# Fitting a minibinder to a DUF2188 domain-containing protein

The binder covers a patch of its target, a DUF2188 domain-containing protein, where a strand edge runs beside a helix. This 91-residue minibinder lays its N-terminal loop along the strand and rests aromatic side chains from its second helix alongside. All structures and binding effects here are computed, not measured.

Target sequence: MQTAKWDFQITQPEQDGDEWRIGYTLISPIAGVPSERIAIDERFHSAHGAIAEATRLAQIHVADLNGEAPTFERPSDSEVPFDKDQRF

Starting design, the initial lead: SNEPLEINVGSAGGIKRMILSLIENVKEALRLGSTERLLQIAQFLYWFFDSEKEARSFYKEAKKELKKESKETRRLVRKIMKRVRRELRKR

Structure prediction before any mutation:
Amino acid sequence: MQTAKWDFQITQPEQDGDEWRIGYTLISPIAGVPSERIAIDERFHSAHGAIAEATRLAQIHVADLNGEAPTFERPSDSEVPFDKDQRF
Amino acid sequence: SNEPLEINVGSAGGIKRMILSLIENVKEALRLGSTERLLQIAQFLYWFFDSEKEARSFYKEAKKELKKESKETRRLVRKIMKRVRRELRKR
């Protein structure tokens, strides 16, 4: 049944005051199934952070659509500043 | 002229998929004659990379794919990456 894989593209982050917004597009590989623009409700403190989170969310979404496990081993082990948001 | 840039930044195909997406965006900017789009691509990459080292590694891999492309496309990608790396060194 599965002949090709879903993919994604990250949109350019847009600044809204002191915050950033971003989304991504799911690219359909299947005739009759349209590609879909996904808006992320979350606001971000930097363009870099927005791109990083959109990439993470898009990768999870595409993996789910393709019936695959996400390719990362664990939550980012080099970049993610969890010290504020974690319940500790 | 004001269309959002969209770049594939690490799908299941990894770094190669992002490189191919970059090349396609540069080719489109070339077809449109749009310097503005080239600057948008550079700004996106600047925001994407954590460091000049990361951008350098990316470009090293990108050059492998660029061997298949026109001289004009290779030149434009080189200009973009040079600018991105210069800006990253300022951080």

## The strand edge and the helices behind it

Binder Leu5 lies against target Gln12, and their backbones share a hydrogen bond. What does Leu5Thr do?

Prediction: The mutant is expected to be a weaker binder than the starting design. It cannot be placed reliably, but threonine may be too short to replace leucine's packing.

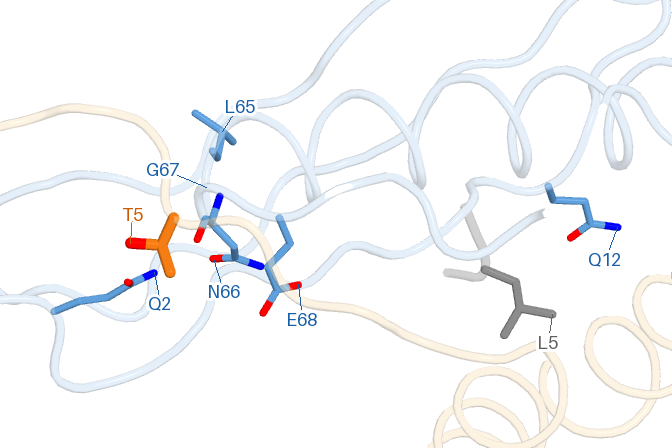
Leu5Thr is overlaid on the earlier pose near target Gln12, with the old side chain gray, the new one orange and target residues blue. Each close-up shows one of several predicted models, with close polar atoms joined by dashes; the discussion ignores those that don't recur across predictions.

Binder Gln40 grazes target Gln12, while Leu32 and Thr73 make no lasting target contact. How do Leu32Lys, Gln40Glu and Thr73Ile fare together?

Prediction: The mutant is superior by the score and becomes the current lead. Glu40 still grazes Gln12, the other two stay off the interface, and binder Trp47 gains contact with target Ile51. This comparison cannot apportion the credit.

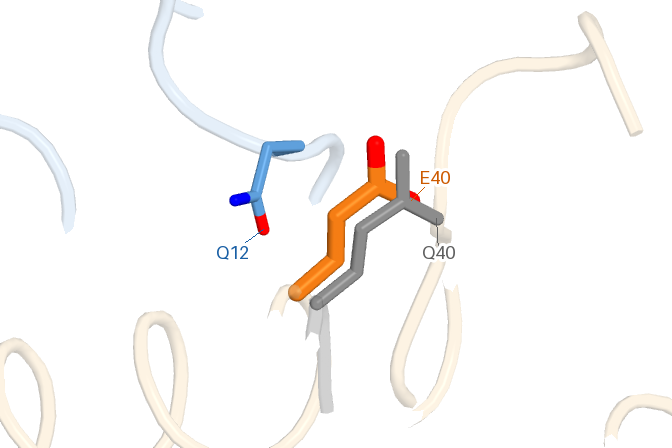
Gln40Glu is shown beside target Gln12.

Binder Leu5 pairs with target Gln12, Arg17 forms a salt bridge with target Asp7, and Asp50 hydrogen-bonds to target His48. What follows from Leu5Gly, Arg17Ile and Asp50Ile?

Prediction: Modelled binding is much weaker than the current lead's, and the placement is uncertain. A floppier loop and the removal of charged partners could each contribute.

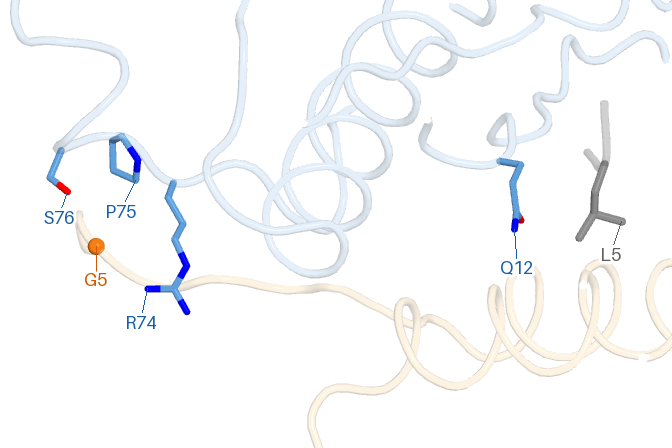
Leu5Gly is overlaid on the earlier pose near target Gln12.

What if Leu5His alone changes the side chain resting on target Gln12?

Prediction: This mutant is far inferior by the score, with no dependable pose. Histidine and threonine are both more polar than leucine, suggesting that nonpolar packing matters here.

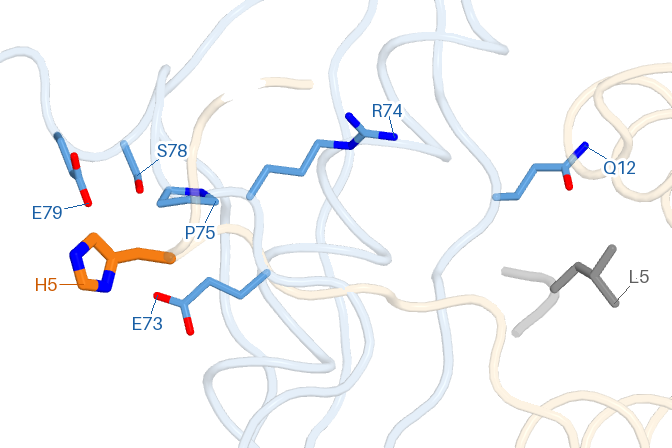
Leu5His is overlaid on the earlier pose near target Gln12.

Binder Asn8 hydrogen-bonds to target Asp7 and the backbone of target Phe8. How does Asn8Leu compare?

Prediction: Weaker binding is expected. The new contacts are uncertain, but leucine's side chain cannot form those hydrogen bonds, which probably explains the loss.

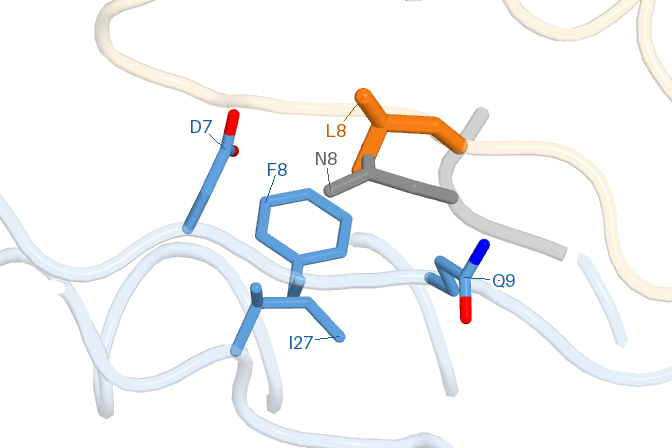
Asn8Leu is shown with target Asp7, Phe8, Gln9 and Ile27.

Binder Ser11 sits against target Phe8. What is the effect of Ser11Glu?

Prediction: By the score, it is inferior to the current lead. No clear pose emerges; a longer, charged side chain may fit poorly beside this aromatic residue.

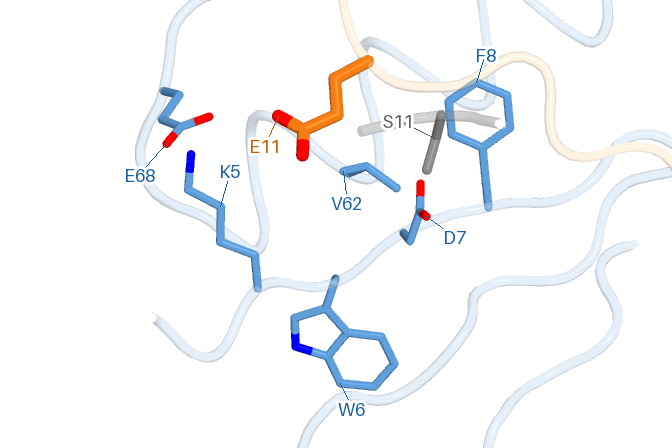
Ser11Glu is shown near target Trp6, Asp7 and Phe8.

## The binder's helices and aromatic contacts

Binder Ile15, early in the first helix, has no persistent target contact. What does Ile15Pro do?

Prediction: The mutant is expected to be a much stronger binder and becomes the current lead. Pro15 also stays off the target, while binder Glu6 gains a hydrogen bond to target Thr11. Proline restricts the backbone and often suits a helix's first turn, so it may steady the preceding loop.

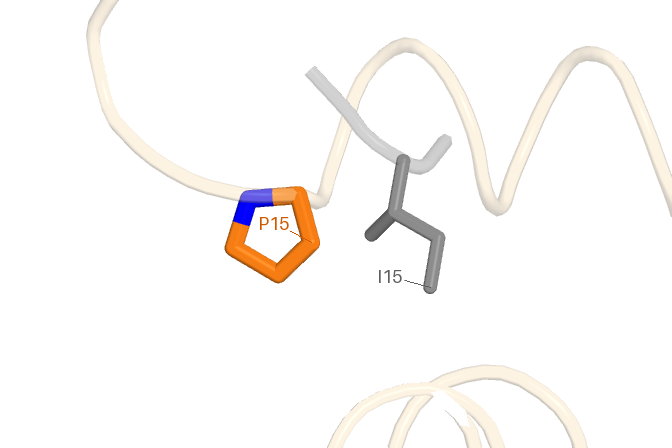
Ile15Pro is shown with no target residue close enough to draw.

Binder Trp47 nestles among target Pro13, Trp20, Ala47 and Ile51, and its backbone hydrogen-bonds to target His48. How does Trp47Leu fare?

Prediction: Computed binding is far weaker, and the mutant has no trustworthy placement. Leucine probably cannot cover the nonpolar patch spanned by tryptophan's broad rings.

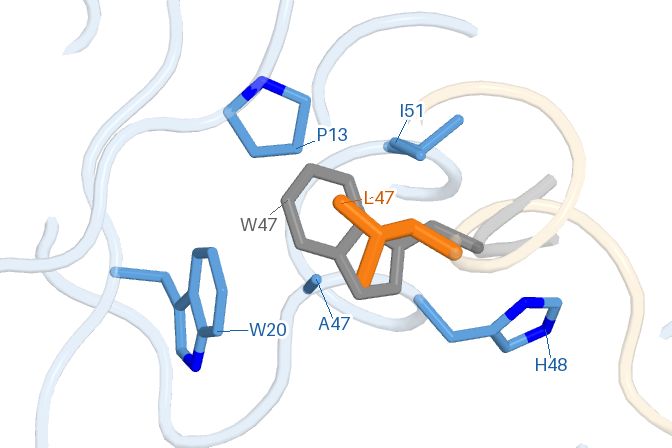
Trp47Leu is shown among target Pro13, Trp20, Ala47, His48 and Ile51.

Binder Phe48 only brushes target His48 and Ile51. What happens with Phe48Ser?

Prediction: It is far inferior by the score. Serine brushes the same residues, but the binder shifts and its Val9 loses contact with target Phe8. The ring at binder position 48 may support the shape that positions other contacts.

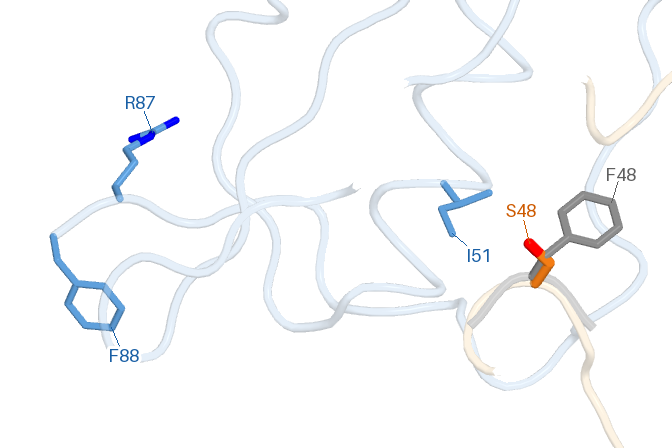
Phe48Ser is shown with target Ile51, Arg87 and Phe88.

Binder Leu39, in the second helix, makes no sustained target contact. What comes of Leu39Glu?

Prediction: Stronger binding is predicted, and this mutant becomes the current lead. Glu39 has no regular target partner either, so the contacts do not explain the gain.

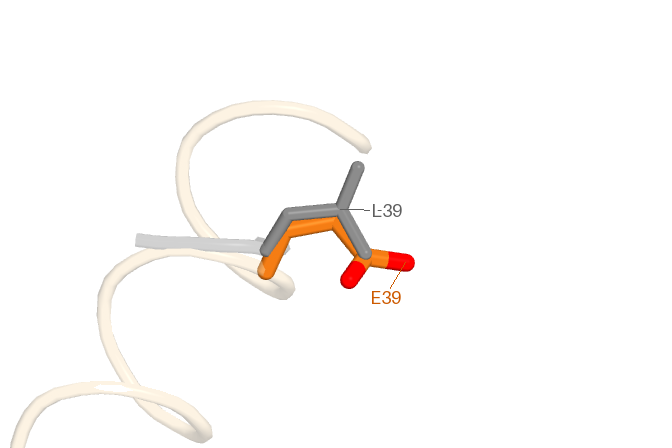
Leu39Glu is shown with no target residue within drawing range.

Binder Leu5 pairs with target Gln12, Asn8 bonds to target Asp7 and Phe8, and Trp47 covers the patch around target Trp20. What do Leu5Arg, Asn8His and Trp47Phe do together?

Prediction: A much weaker binder is expected, and its pose is unresolved. Loop contacts and aromatic coverage may both suffer, but no single change can be blamed.

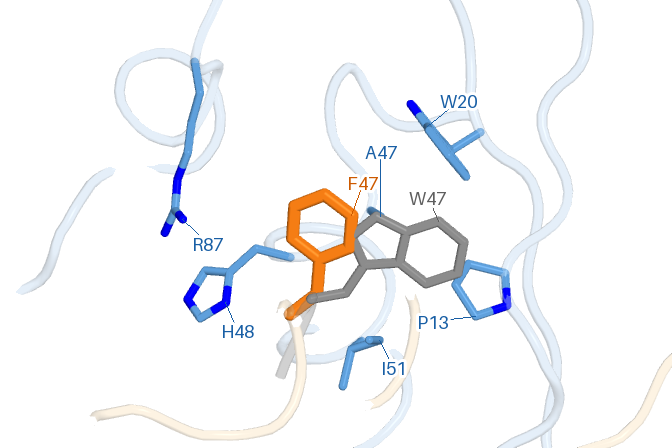
Trp47Phe is shown among target Pro13, Trp20, Ala47 and Ile51.

## The loop along the strand and its surroundings

Binder Asn8 offers its small amide to target Asp7 and the Phe8 backbone. How does Asn8Phe compare?

Prediction: The mutant is far inferior to the current lead by the score. The ring touches target Asp7, Phe8, Gln9 and Ile27, but the amide's hydrogen bonds vanish. Binder Glu6 also loses its bonds to target Thr11 and Thr25, and binder Pro4 leaves Thr11. As with leucine, nonpolar bulk seems a poor substitute for hydrogen bonding.

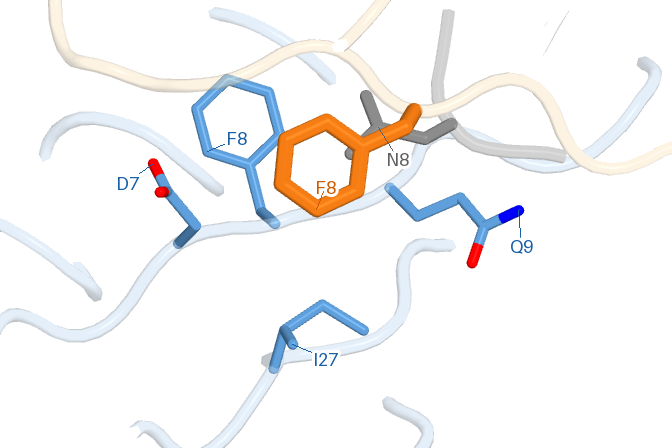
Asn8Phe is shown with target Asp7, Phe8, Gln9 and Ile27.

Binder Val9 fits against target Phe8, Ile10 and Thr55, while binder Leu5 pairs with target Gln12 and binder Glu40 skims it. What results from Leu5Val, Val9Leu and Glu40Leu?

Prediction: Modelled binding is much weaker, without a reliable pose. Leucine might crowd valine's site, though the other changes could equally be responsible.

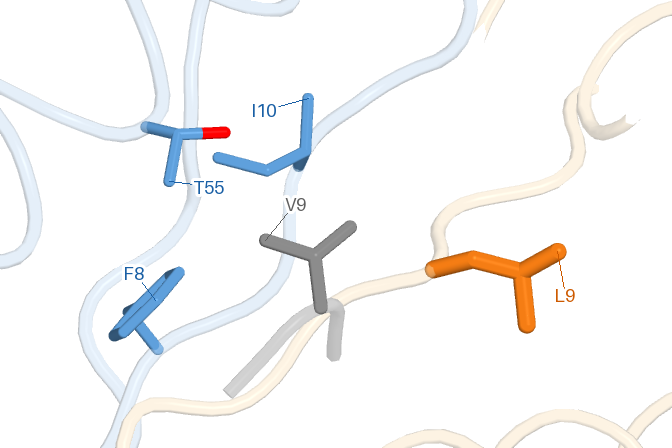
Val9Leu is overlaid on the earlier pose beside target Phe8, Ile10 and Thr55.

Binder Glu6 lies over target Gln9 and Thr11, hydrogen-bonds to target Thr11 and Thr25, and forms a salt bridge with target Arg37. What does Glu6Tyr do?

Prediction: This is expected to be a far weaker binder. Tyrosine keeps the packing but loses the polar bonds. The binder shifts, its Pro4 leaving target Thr11 and its Gln43 reaching target Arg87 and Phe88. Those new contacts apparently cannot replace the carboxylate's network.

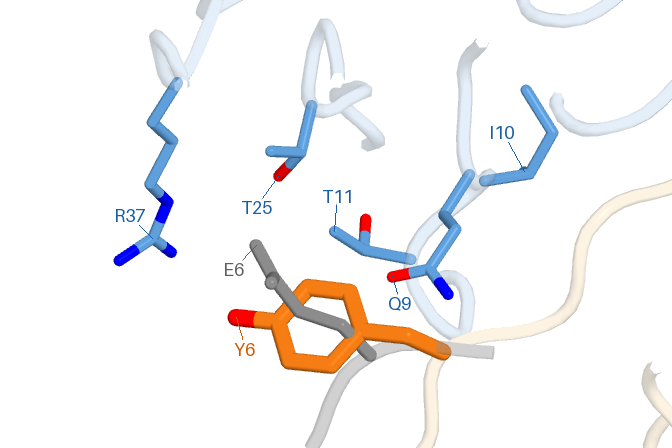
Glu6Tyr is shown with target Gln9, Thr11, Thr25 and Arg37.

Binder Pro4 rests on target Thr11. How does Pro4Glu fare?

Prediction: By the score, it is far inferior. Glu4 forms a salt bridge with target Arg37 but approaches target Glu14, and binder Glu6 loses its hydrogen bond to target Thr11. Charge repulsion and a looser backbone may outweigh the new bridge.

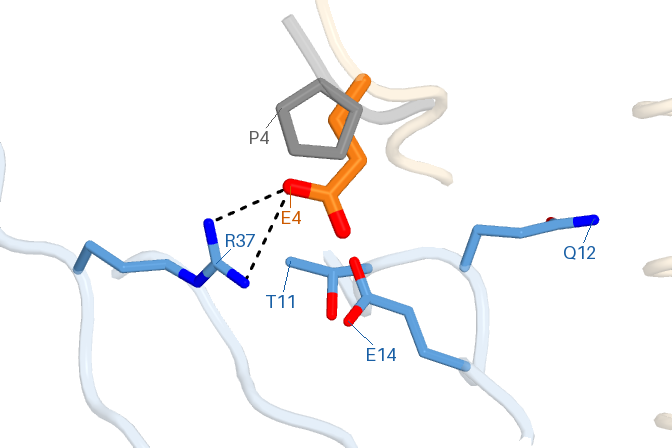
Pro4Glu is shown with target Thr11, Gln12, Glu14 and Arg37.

What if Glu6Leu replaces the binder carboxylate that engages target Thr11, Thr25 and Arg37?

Prediction: Computed binding is much weaker. Leucine touches only target Gln9, the pose moves, and binder Gly10 loses its backbone hydrogen bond to target Gln59. Together with the tyrosine result, this suggests the site needs charge and hydrogen bonding.

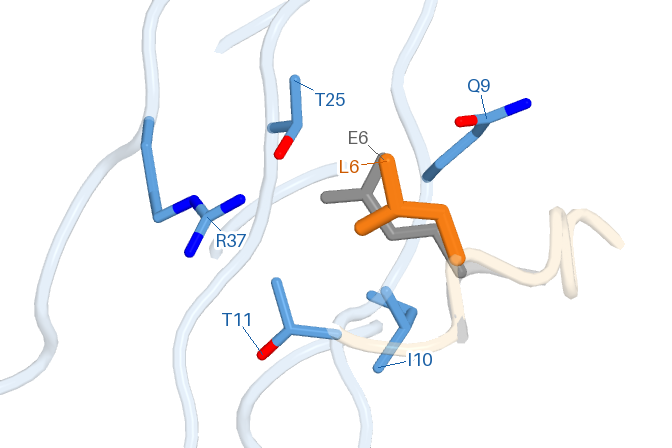
Glu6Leu is shown with target Gln9, Thr11, Thr25 and Arg37.

Binder Pro4 touches target Thr11, Val9 meets target Phe8, Ile10 and Thr55, and Asp50 bonds to target His48. What follows from Pro4Val, Val9Gly and Asp50Glu?

Prediction: The mutant is expected to bind far more weakly, and its position is uncertain. Greater loop flexibility, lost packing and a longer acid could all play a part.

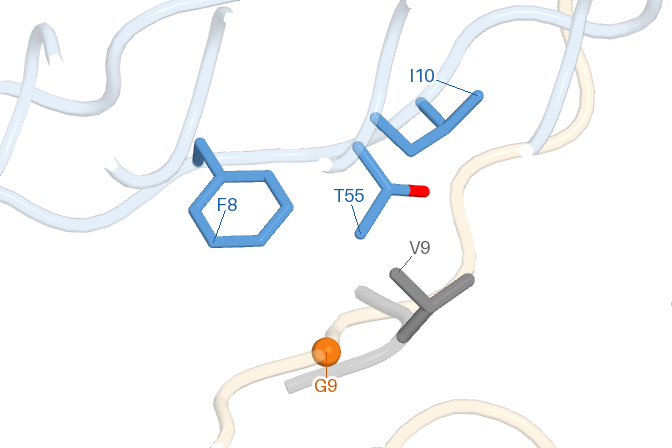
Val9Gly is overlaid on the earlier pose beside target Phe8, Ile10 and Thr55.

Binder Glu40 lightly contacts target Gln12. What does Glu40Gln, restoring the original residue, do?

Prediction: It is inferior to the current lead by the score. Glutamine makes the same light contact, so the interface offers no clear reason. This isolated reversal suggests that Gln40Glu contributed to the earlier combined gain.

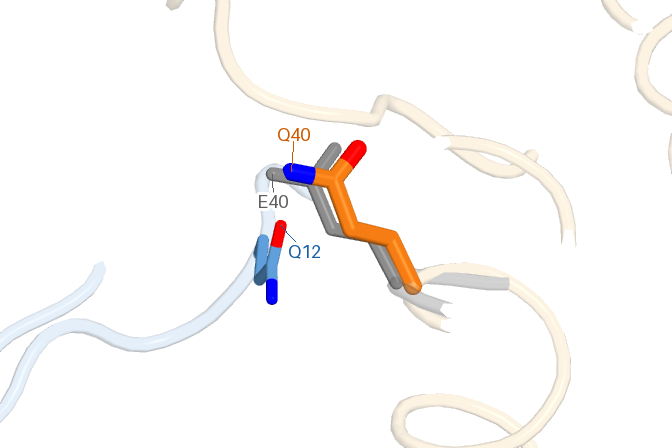
Glu40Gln is shown beside target Gln12.

## The whole interface

The best design carries Ile15Pro, Leu32Lys, Leu39Glu, Gln40Glu and Thr73Ile, and its predicted binding is much stronger than the starting design's. Every retained change lies at the rim of the interface or outside it.

Final sequence: SNEPLEINVGSAGGPKRMILSLIENVKEALRKGSTERLEEIAQFLYWFFDSEKEARSFYKEAKKELKKESKEIRRLVRKIMKRVRRELRKR

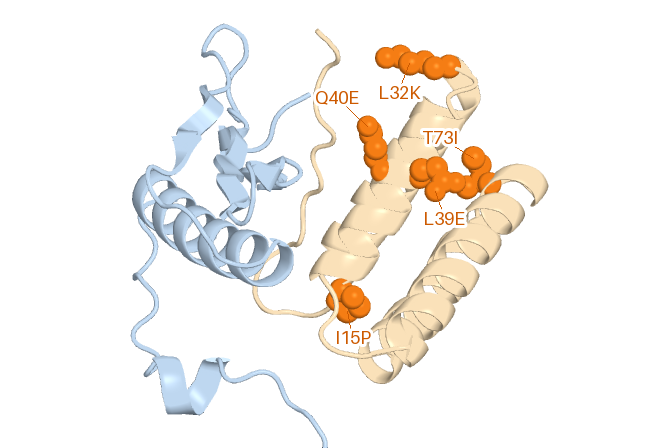
The final complex shows the target in pale blue and the binder in pale orange, with side chains that differ from the start as orange spheres.

The predictions favor a binder loop whose Leu5 and Ile7 pair backbones with target Gln12 and Ile10. Along it, they prefer rigid Pro4 on target Thr11, nonpolar Leu5 on target Gln12, acidic Glu6 at target Thr11, Thr25 and Arg37, and the small amide of Asn8 at target Asp7 and Phe8. Binder Val9 supplies compact packing, though it is never changed alone.

On the second helix, they favor broad Trp47 over target Pro13, Trp20, Ala47 and Ile51, with bulky binder Phe48 beside it. Binder Phe44 adds packing, and binder Arg17 and Asp50 meet target Asp7 and His48, but none is tested individually. Away from the main contacts, the predictions favor proline at binder position 15 and glutamate at 39 and 40. They argue against shrinking the tested aromatics, trading the loop's hydrogen bonds for bulk, or placing glutamate at binder positions 4 or 11.